The target, an isochorismatase hydrolase from Actinomycetota: MPLLDRNDSLLAVIDTQPGFYRGRADVDAGAFDAFVGCVAWLAGAARALDVPIVVLEEEPERYGATADAVRANLPAGTVGLPKAQFGLMGNPELRAAVERTGRRTAVLVGMETDVCVAHSAIGLRDAGYRVAVATDALFSPPGAHEHGLSRLRDCGTELLSAKGVLYDWLRTVQASIDFVKDNPDLADPPGFSL

The starting design, an 80-residue minibinder: GEEEVEEVARRLERLQAEKAKLPKSQEADNLIWVLEIFLEVIQRPELISEEERQKLIASFRKTAAEAEEVLAELRREQQQ

Folding the sequences together gives this model.
């Protein structure tokens, strides 16, 4: 498998909506916050590298918008595209959005690992896309998350970390030095060192 | 209905024409790109139910209002 190519990649930010878990006892708030921070960080990296970002939201009138920390790192004018389907390829607007990027590699982040992320990966692969995930930027409650990762692997999705995605895109030591220099707000990612 | 589809199509045409007369803005470009996607689907009744189409028209109108606000700010900046 070749390295991810920043010139052929898009980032899909899937249903990263805190409203899904409001009042849920089975969700560790610290783990959720770390997940959101990782999504926000990789979204910022994609913006900095001119990787197109497609943001999708499951029924935002019901569940609210994409997390504020993620939205703060998106390019100005980025719109969360609403859906009622679990997988993005089942939604005509989202299918059109992905196609209009002109990219054939989809990097997926967001939630839920075993539902909307898995369904989107399967749908994209069925349409001929290369699909990768940043596993530290995926979330489901324990058990469901591990089942989701197993299914993603079984369907031919590539499992990376957010750091791994960035370094595939950067390719060289000098590019990584320049990235940190040019993007001080992204120099201290949550939970790992660059 | 058809009248609503024609209204949102004309609204997008006006936004595209106004943007062409103003300084480059990634924010305006991104908002208009989304409107183009919404309109593509709105204009193809075989893709979605009428209930879904009405929700999409509402989403279009919300995003179009944001785009109009961005372009108005660009126009004010150009005149200063």
């Amino acid at each position: 498998m070749p390295l991810l190519d920043r010139n052929d990649s898009l980032l899909a930010v899937i249903d990263t909506q805190p409203g899904f878990y409001r009042g849920r006892a089975d969700v560790d708030a610290g783990a959720f916050d770390a997940f959101v921070g990782c999504v926000a960080w990789l979204a910022g990296a994609a913006r900095a590298l001119d990787v197109p970002i497609v943001v999708l939201e499951e029924e935002p009138e019901r569940y609210g918008a994409t997390a504020d920390a993620v939205r703060a790192n998106l390019p100005a004018g980025t719109v969360g595209l609403p859906k009622a389907q679990f997988g993005l390829m089942g939604n005509p607007e989202l299918r059109a959005a992905v196609e209009r990027t002109g990219r054939r590699t989809a990097v997926l982040v967001g939630m839920e690992t075993d539902v909307c992320v898995a369904h989107s990966a399967i749908g994209l692969r069925d349409a001929g896309y290369r699909v990768a995930v940043a596993t530290d930027a995926l979330f489901s409650p324990p058990g469901a998350h591990e089942h989701g990762l197993s299914r993603l692997r079984d369907c031919g999705t590539e499992l990376l970390s957010a750091k791994g995605v960035l370094y595939d895109w950067l390719r060289t030591v000098q590019a990584s030095i320049d990235f940190v220099k040019d993007n001080p707000d992204l120099a201290d990612p949550p939970g790992f060192s660059l | 209905g058809e009248e609503e589809v024609e209204e949102v199509a004309r609204r997008l045409e006006r936004l595209q024409a106004e943007k062409a007369k103003l300084p480059k803005s990634q924010e305006a470009d991104n908002l208009i790109w989304v409107l183009e996607i919404f309109l593509e689907v709105i204009q193809r009744p075989e893709l979605i139910s009428e209930e879904e189409r009405q929700k999409l028209i509402a989403s279009f109108r919300k995003t179009a209002a944001e785009a109009e606000e961005v372009l108005a700010e660009l126009r004010r900046e150009q005149q200063q």

The binder laid its second helix across a target loop and a neighboring target helix. At the loop, binder Glu27, Asn30 and Leu31 gathered around target Ala76 and Gly77, while binder Val34 and Phe38 met target Val79 and Leu81. Binder Trp33, Ile37 and Val41 lay along the target helix bearing Pro92, Glu93, Ala97 and Arg100, and binder Glu36 and Glu40 formed salt bridges with that arginine. Binder Leu47 and Ile48 also touched target Pro92, and binder Leu56 touched target Glu93.

All structures and outcomes here were computed, and none was measured. Each design was made from the best one so far, the incumbent, and compared with it.

N30A/F38I was strongly disfavored by the calculation. Binder Asn30 had hydrogen-bonded to the backbone of target Ala76 and rested against Gly77, and binder Phe38 had covered target Leu81. An alanine side chain cannot make that hydrogen bond, and isoleucine has less reach than phenylalanine. The variant could not be placed reliably, and either edit may have been responsible. The starting design remained the incumbent.

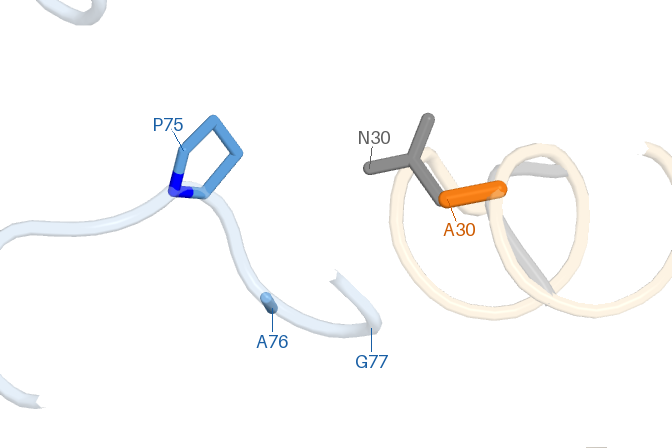
N30A is overlaid on the earlier pose, with the old side chain gray, the new one orange, and target Pro75, Ala76 and Gly77 blue. Only one of the repeated predictions is pictured each time, with dashes for its possible hydrogen bonds; some don't hold up in repeat predictions, and the text doesn't count them.

W33F/I37V/F38Q was expected to help, and it became the incumbent. Binder Phe33 kept the tryptophan's contacts with target Ala97 and Arg100. Binder Val37, though smaller than isoleucine, kept target Glu93, Ala97 and Arg100 and added Ala96. Binder Gln38 gave up target Leu81 and only grazed Glu93. Elsewhere, binder Glu36 settled against target Arg100, binder Glu40 came near the like-charged target Glu99, and binder Leu56 slipped away from target Glu93. Smaller side chains may have let the helices fit more closely, but no single edit could be credited.

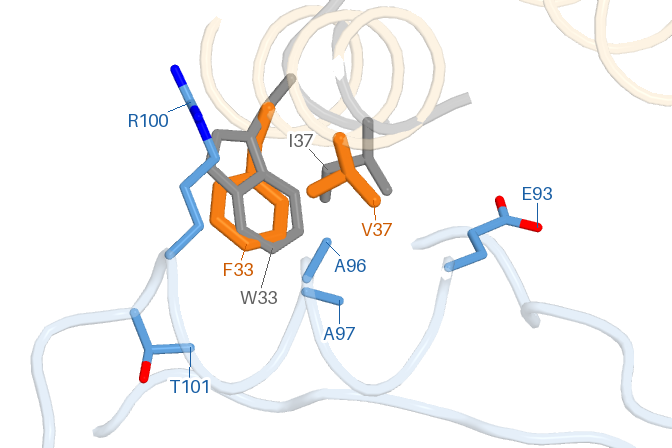
I37V and W33F are shown with target Glu93, Ala96, Ala97, Arg100 and Thr101.

V37S/Q38Y was expected to hurt badly. Binder Val37 had sat against the two alanines of the target helix, between Glu93 and Arg100, whereas binder Gln38 had made little contact. No dependable binding arrangement emerged. A small polar serine would plausibly cover that patch poorly, although the bulky tyrosine may have contributed.

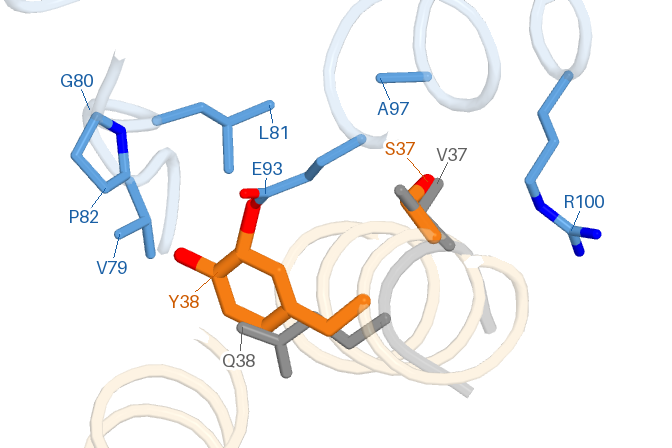
V37S and Q38Y appear among target Val79, Leu81, Glu93, Ala97 and Arg100.

The calculation favored R44K, and the edit was carried forward. Position 44 lay in a binder loop, where neither arginine nor lysine made a lasting contact with the target. The positive charge was conserved, and the contacts did not explain the gain.

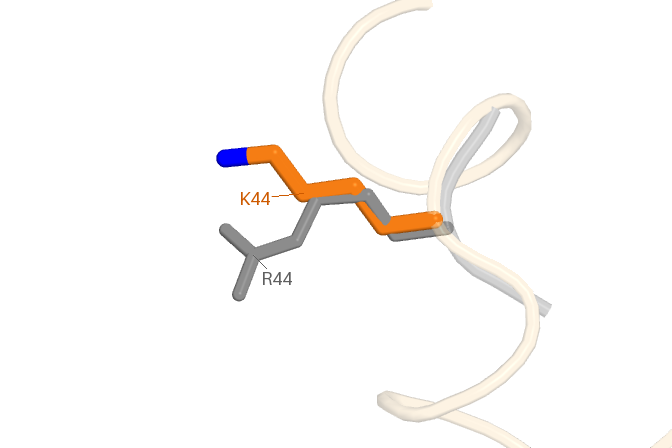
R44K is shown with no target residue near enough to draw.

E2D/L31M/V37I was heavily disfavored. Binder position 2, in the first helix, had no stable target contact before or after, and binder Met31 touched target Gly77 as leucine had. Binder Ile37 lost the contact with target Ala96. Binder Gln26, Phe33 and Glu36 also lost their packing against target Pro75, Ala97 and Arg100, respectively. Added bulk may have shifted the helix, though this design alone could not separate the edits.

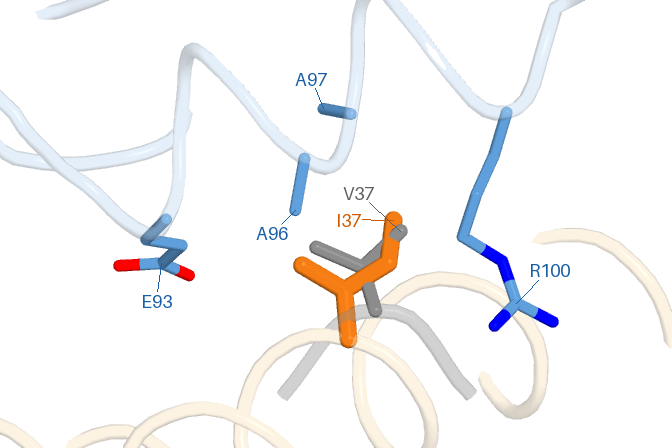
V37I is drawn against target Glu93, Ala96, Ala97 and Arg100.

The design carrying F33L/Q38Y was expected to hurt. Binder Leu33 still reached target Arg100 but no longer Ala97. Binder Gln38, which in the incumbent now hydrogen-bonded to target Glu93, became a tyrosine lying against target Leu81. Binder Val41 gained target Glu93, but binder Glu36 and Val37 stopped packing against target Arg100. The recovered hydrophobic contact apparently did not repay the losses along the target helix.

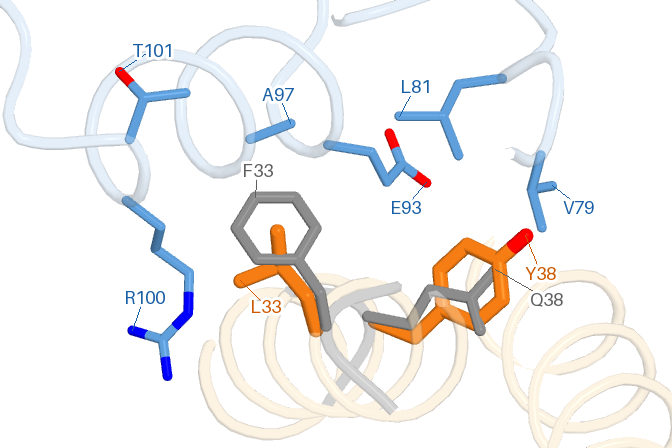
F33L and Q38Y are shown near target Leu81, Glu93, Ala97 and Arg100.

Q16R/V37I was disfavored by a wide margin. Binder Gln16, in the first helix, had made no lasting target contact, while binder Val37 had been central to the interface. The variant found no reliable placement. Location made the isoleucine the likelier cause, although the pair did not prove it.

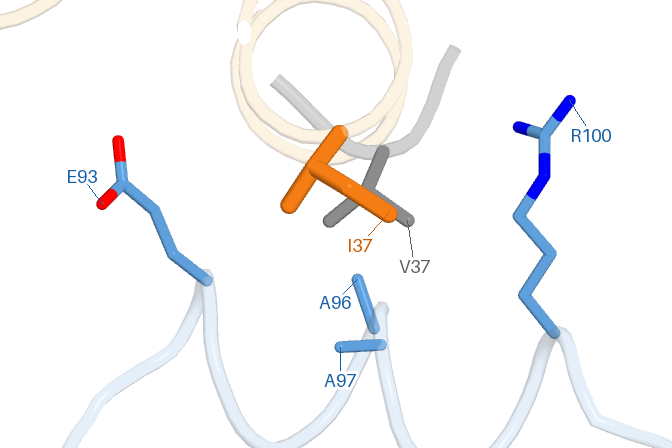
V37I appears beside target Glu93, Ala96, Ala97 and Arg100.

On its own, L31V was expected to hurt greatly. Binder Val31 still touched target Gly77, but farther along the helix binder Gln38 lost its hydrogen bond to target Glu93. Valine is shorter than leucine, branches next to the backbone and suits helices less well, so it may have changed how the helix sat. The local contacts did not account for so large a penalty.

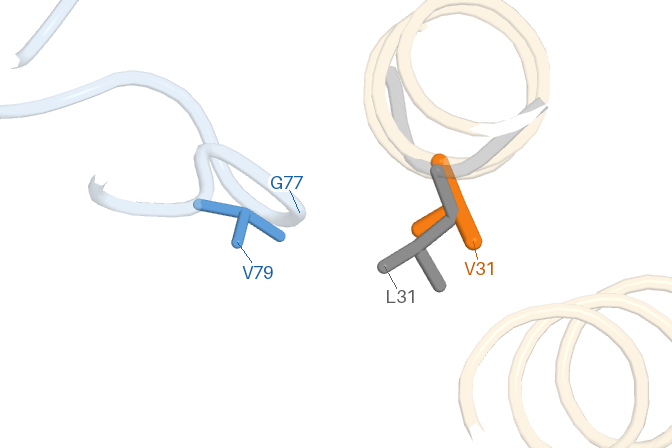
L31V is shown with target Gly77 and Val79.

The calculation strongly disfavored V37M/L56N. Binder Leu56, in the third helix, had only brushed target Glu93, in contrast to the close fit of binder Val37. The new complex was too uncertain to interpret. Methionine may have been too long for the valine's place, and a polar asparagine may have unsettled the binder's own fold.

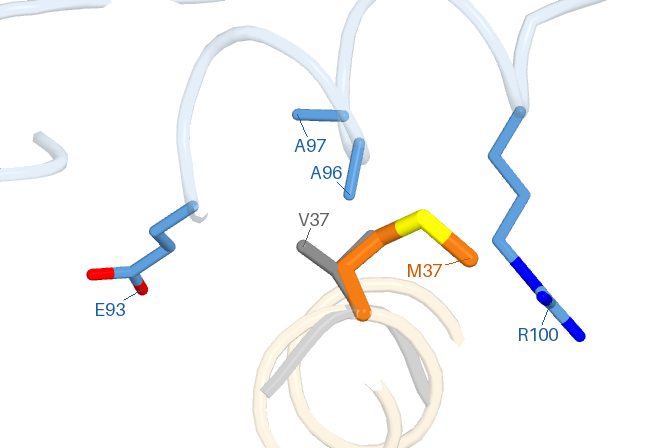
V37M is laid onto the earlier pose beside target Glu93, Ala96, Ala97 and Arg100.

K55F was expected to do substantial harm. Binder Lys55, in the third helix, had no steady partner on the target, and phenylalanine reached target Pro82. Meanwhile binder Gln26 lost target Pro75, and binder Glu40 moved away from target Glu99, which should have eased a repulsion. These changes did not readily explain the result, but they showed that a new hydrophobic contact need not improve a design.

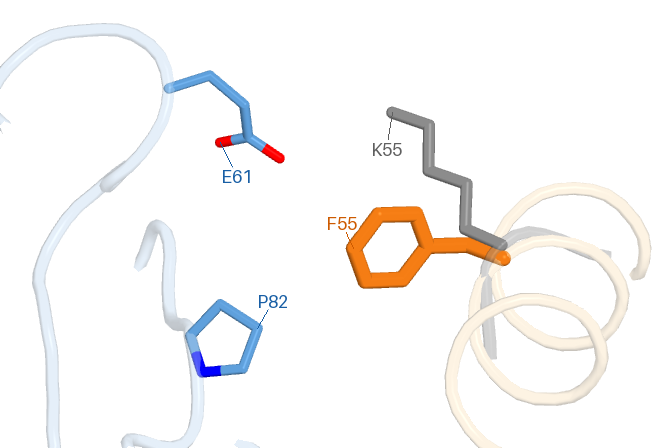
K55F is drawn with target Glu61 and Pro82.

V37I alone was strongly disfavored. Where binder Val37 had nestled against the target helix, one extra methylene group left the design without a trustworthy placement. The edit was therefore sufficient to cause a loss like those of the two earlier combinations containing it. The starting design had accommodated Ile37, so the apparent size limit may have depended on its neighbors.

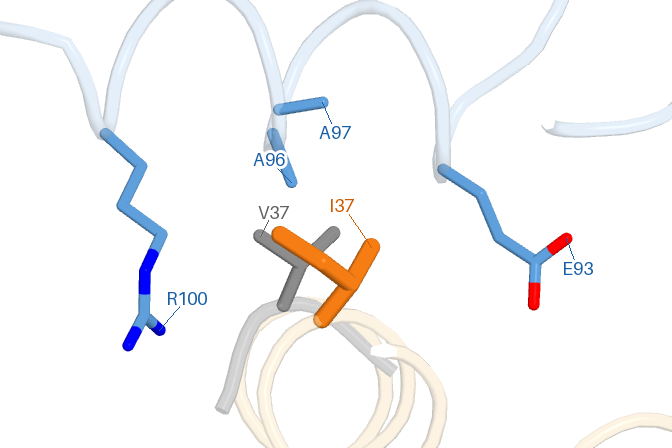
V37I is shown facing target Glu93, Ala96, Ala97 and Arg100.

V34A was expected to hurt. Binder Ala34 still touched target Val79, and binder Val41 gained target Glu93. However, binder Glu36 lost its packing against target Arg100, and binder Gln38 lost its hydrogen bond. Alanine offers less nonpolar surface than valine, and the smaller support may have let the helix shift.

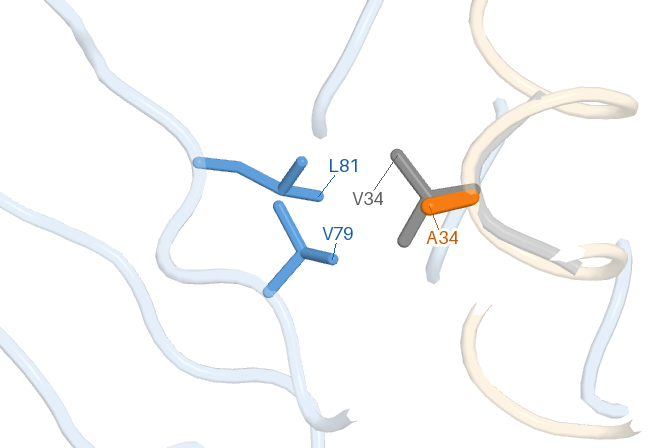
V34A appears next to target Val79 and Leu81.

With E27F/N30Y/V37F, the design was heavily disfavored. Binder Glu27 had rested on target Ala76, binder Asn30 had bonded to that residue's backbone, and binder Val37 had fitted against the target helix. No credible arrangement replaced these contacts. Aromatic rings at all three positions probably crowded the interface, though their separate effects were unknown.

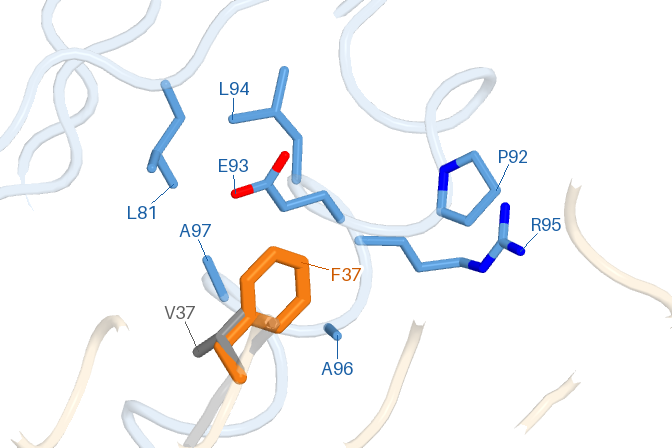
V37F is overlaid on the earlier pose near target Leu81, Pro92, Glu93, Ala96 and Ala97.

F33W/V37W was expected to hurt severely. Binder Phe33 and Val37, a helical turn apart, had shared target Ala97 and Arg100, and with two tryptophans the binder could not be positioned with confidence. Since Trp33 had been accommodated at the start, excess bulk at position 37 seemed the likelier problem.

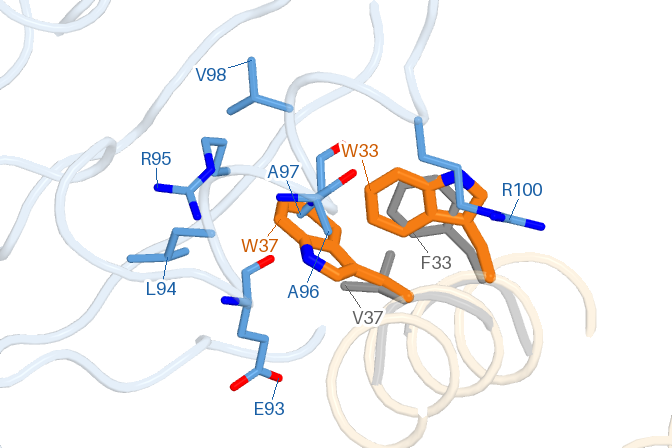
V37W and F33W are laid onto the earlier pose with target Glu93, Ala96, Ala97 and Arg100.

The calculation sharply disfavored V37Y. The packing of binder Val37 against the target helix gave way to no dependable arrangement. As a single edit, it supported the inference that this spot had little room for a large side chain.

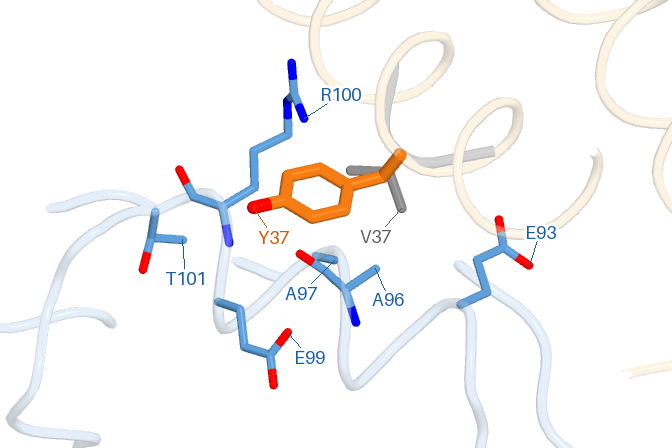
V37Y is superimposed on the earlier pose beside target Glu93, Ala96, Ala97 and Arg100.

Q26R/S59R was favored by the calculation and became the incumbent. Binder Gln26 had touched only target Pro75. Arginine kept that contact, lay against target Arg47, hydrogen-bonded to its backbone and formed a salt bridge with target Asp50. In the third helix, binder Ser59 had lacked a steady partner, whereas Arg59 met target Pro82 and paired with target Glu93. Binder Phe33 and Val41 also gained target Thr101 and Glu93, respectively. Long, positively charged side chains seemed well suited to reaching these acidic groups, though neither edit was tested alone.

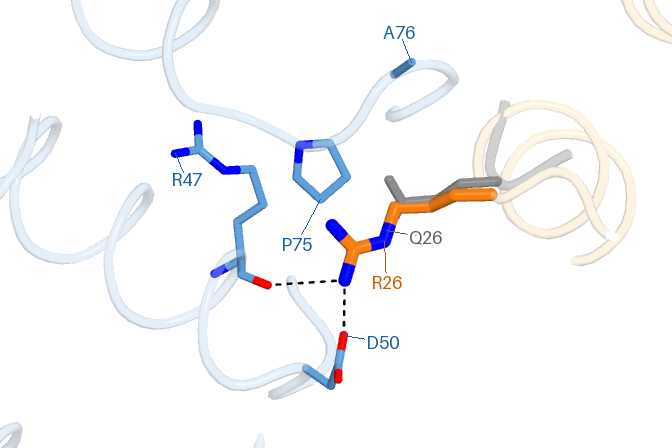
Q26R is shown with target Arg47, Asp50, Pro75 and Ala76.

R26V/V41A was expected to hurt a great deal. Binder Val26 only skimmed target Pro75 and Ala76, forfeiting the arginine's salt bridge and hydrogen bond. Binder Ala41 kept target Glu93 but lost Pro92, and the hydrogen bond from binder Gln38 disappeared. Both edits shortened side chains that had been in contact, so both may have contributed.

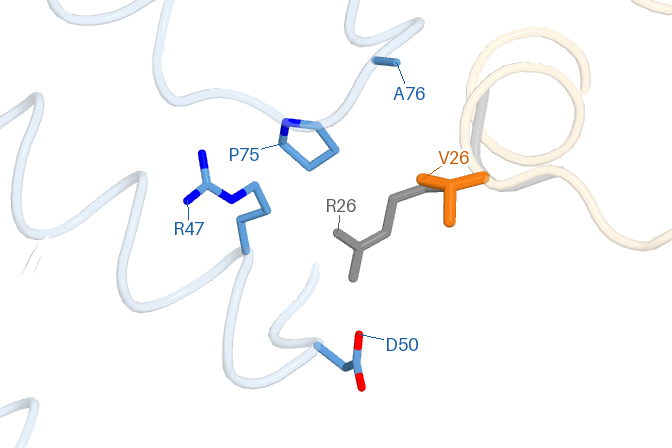
R26V appears with target Arg47, Asp50, Pro75 and Ala76.

N30F was strongly disfavored. Binder Phe30 spread across target Gly77, Thr78 and Val79, but could not make the asparagine's hydrogen bond to the backbone of target Ala76. Binder Phe33 also lost target Thr101, and binder Gln38 lost its bond to target Glu93. This stretch of backbone appeared to suit a compact polar partner better than a broad ring, consistent with the earlier design containing N30A.

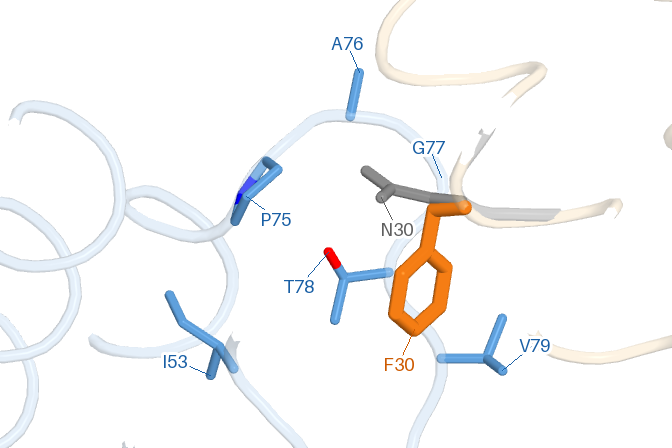
N30F is drawn along target Ala76, Gly77, Thr78 and Val79.

The best design overall carried Q26R/W33F/I37V/F38Q/R44K/S59R: GEEEVEEVARRLERLQAEKAKLPKSREADNLIFVLEVQLEVIQKPELISEEERQKLIARFRKTAAEAEEVLAELRREQQQ

The calculation favored it greatly over the starting design, and its interface was predicted with confidence.

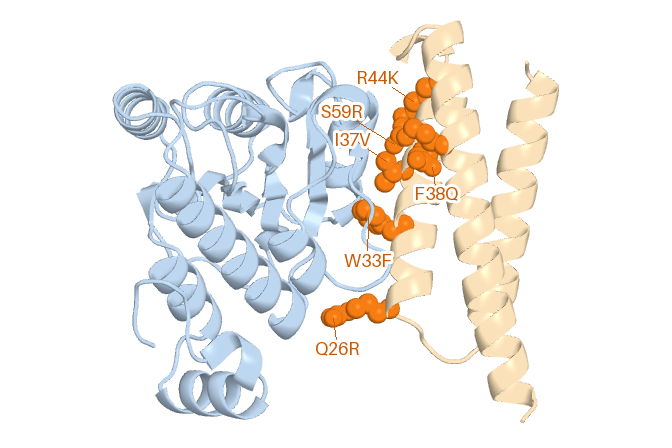
The whole final complex shows the target in pale blue and the binder in pale orange, with side chains that differ from the start as orange spheres.

Against this target, the predictions favored a closely fitted binder helix with valine at position 37, facing target Ala96 and Ala97. Every replacement of that valine, alone or in combination, was strongly disfavored, even isoleucine. Along the target loop, the preferred binder residues were Asn30 for its backbone hydrogen bond, and Leu31 and Val34 for nonpolar packing. Along the target helix, the favored combination included an aromatic Phe33 and a hydrogen-bonding Gln38, with binder Val41, Leu47 and Ile48 covering target Pro92.

Around that center, the predictions favored complementary charges: binder Arg26 and Arg59, introduced together, opposite target Asp50 and Glu93. Binder Glu36 and Glu40 paired with target Arg100, though they were never varied, and binder Lys44 was preferred for no evident reason. The calculations argued against enlarging position 37, trimming the nonpolar side chains nearby, and trading hydrogen bonds for aromatic bulk.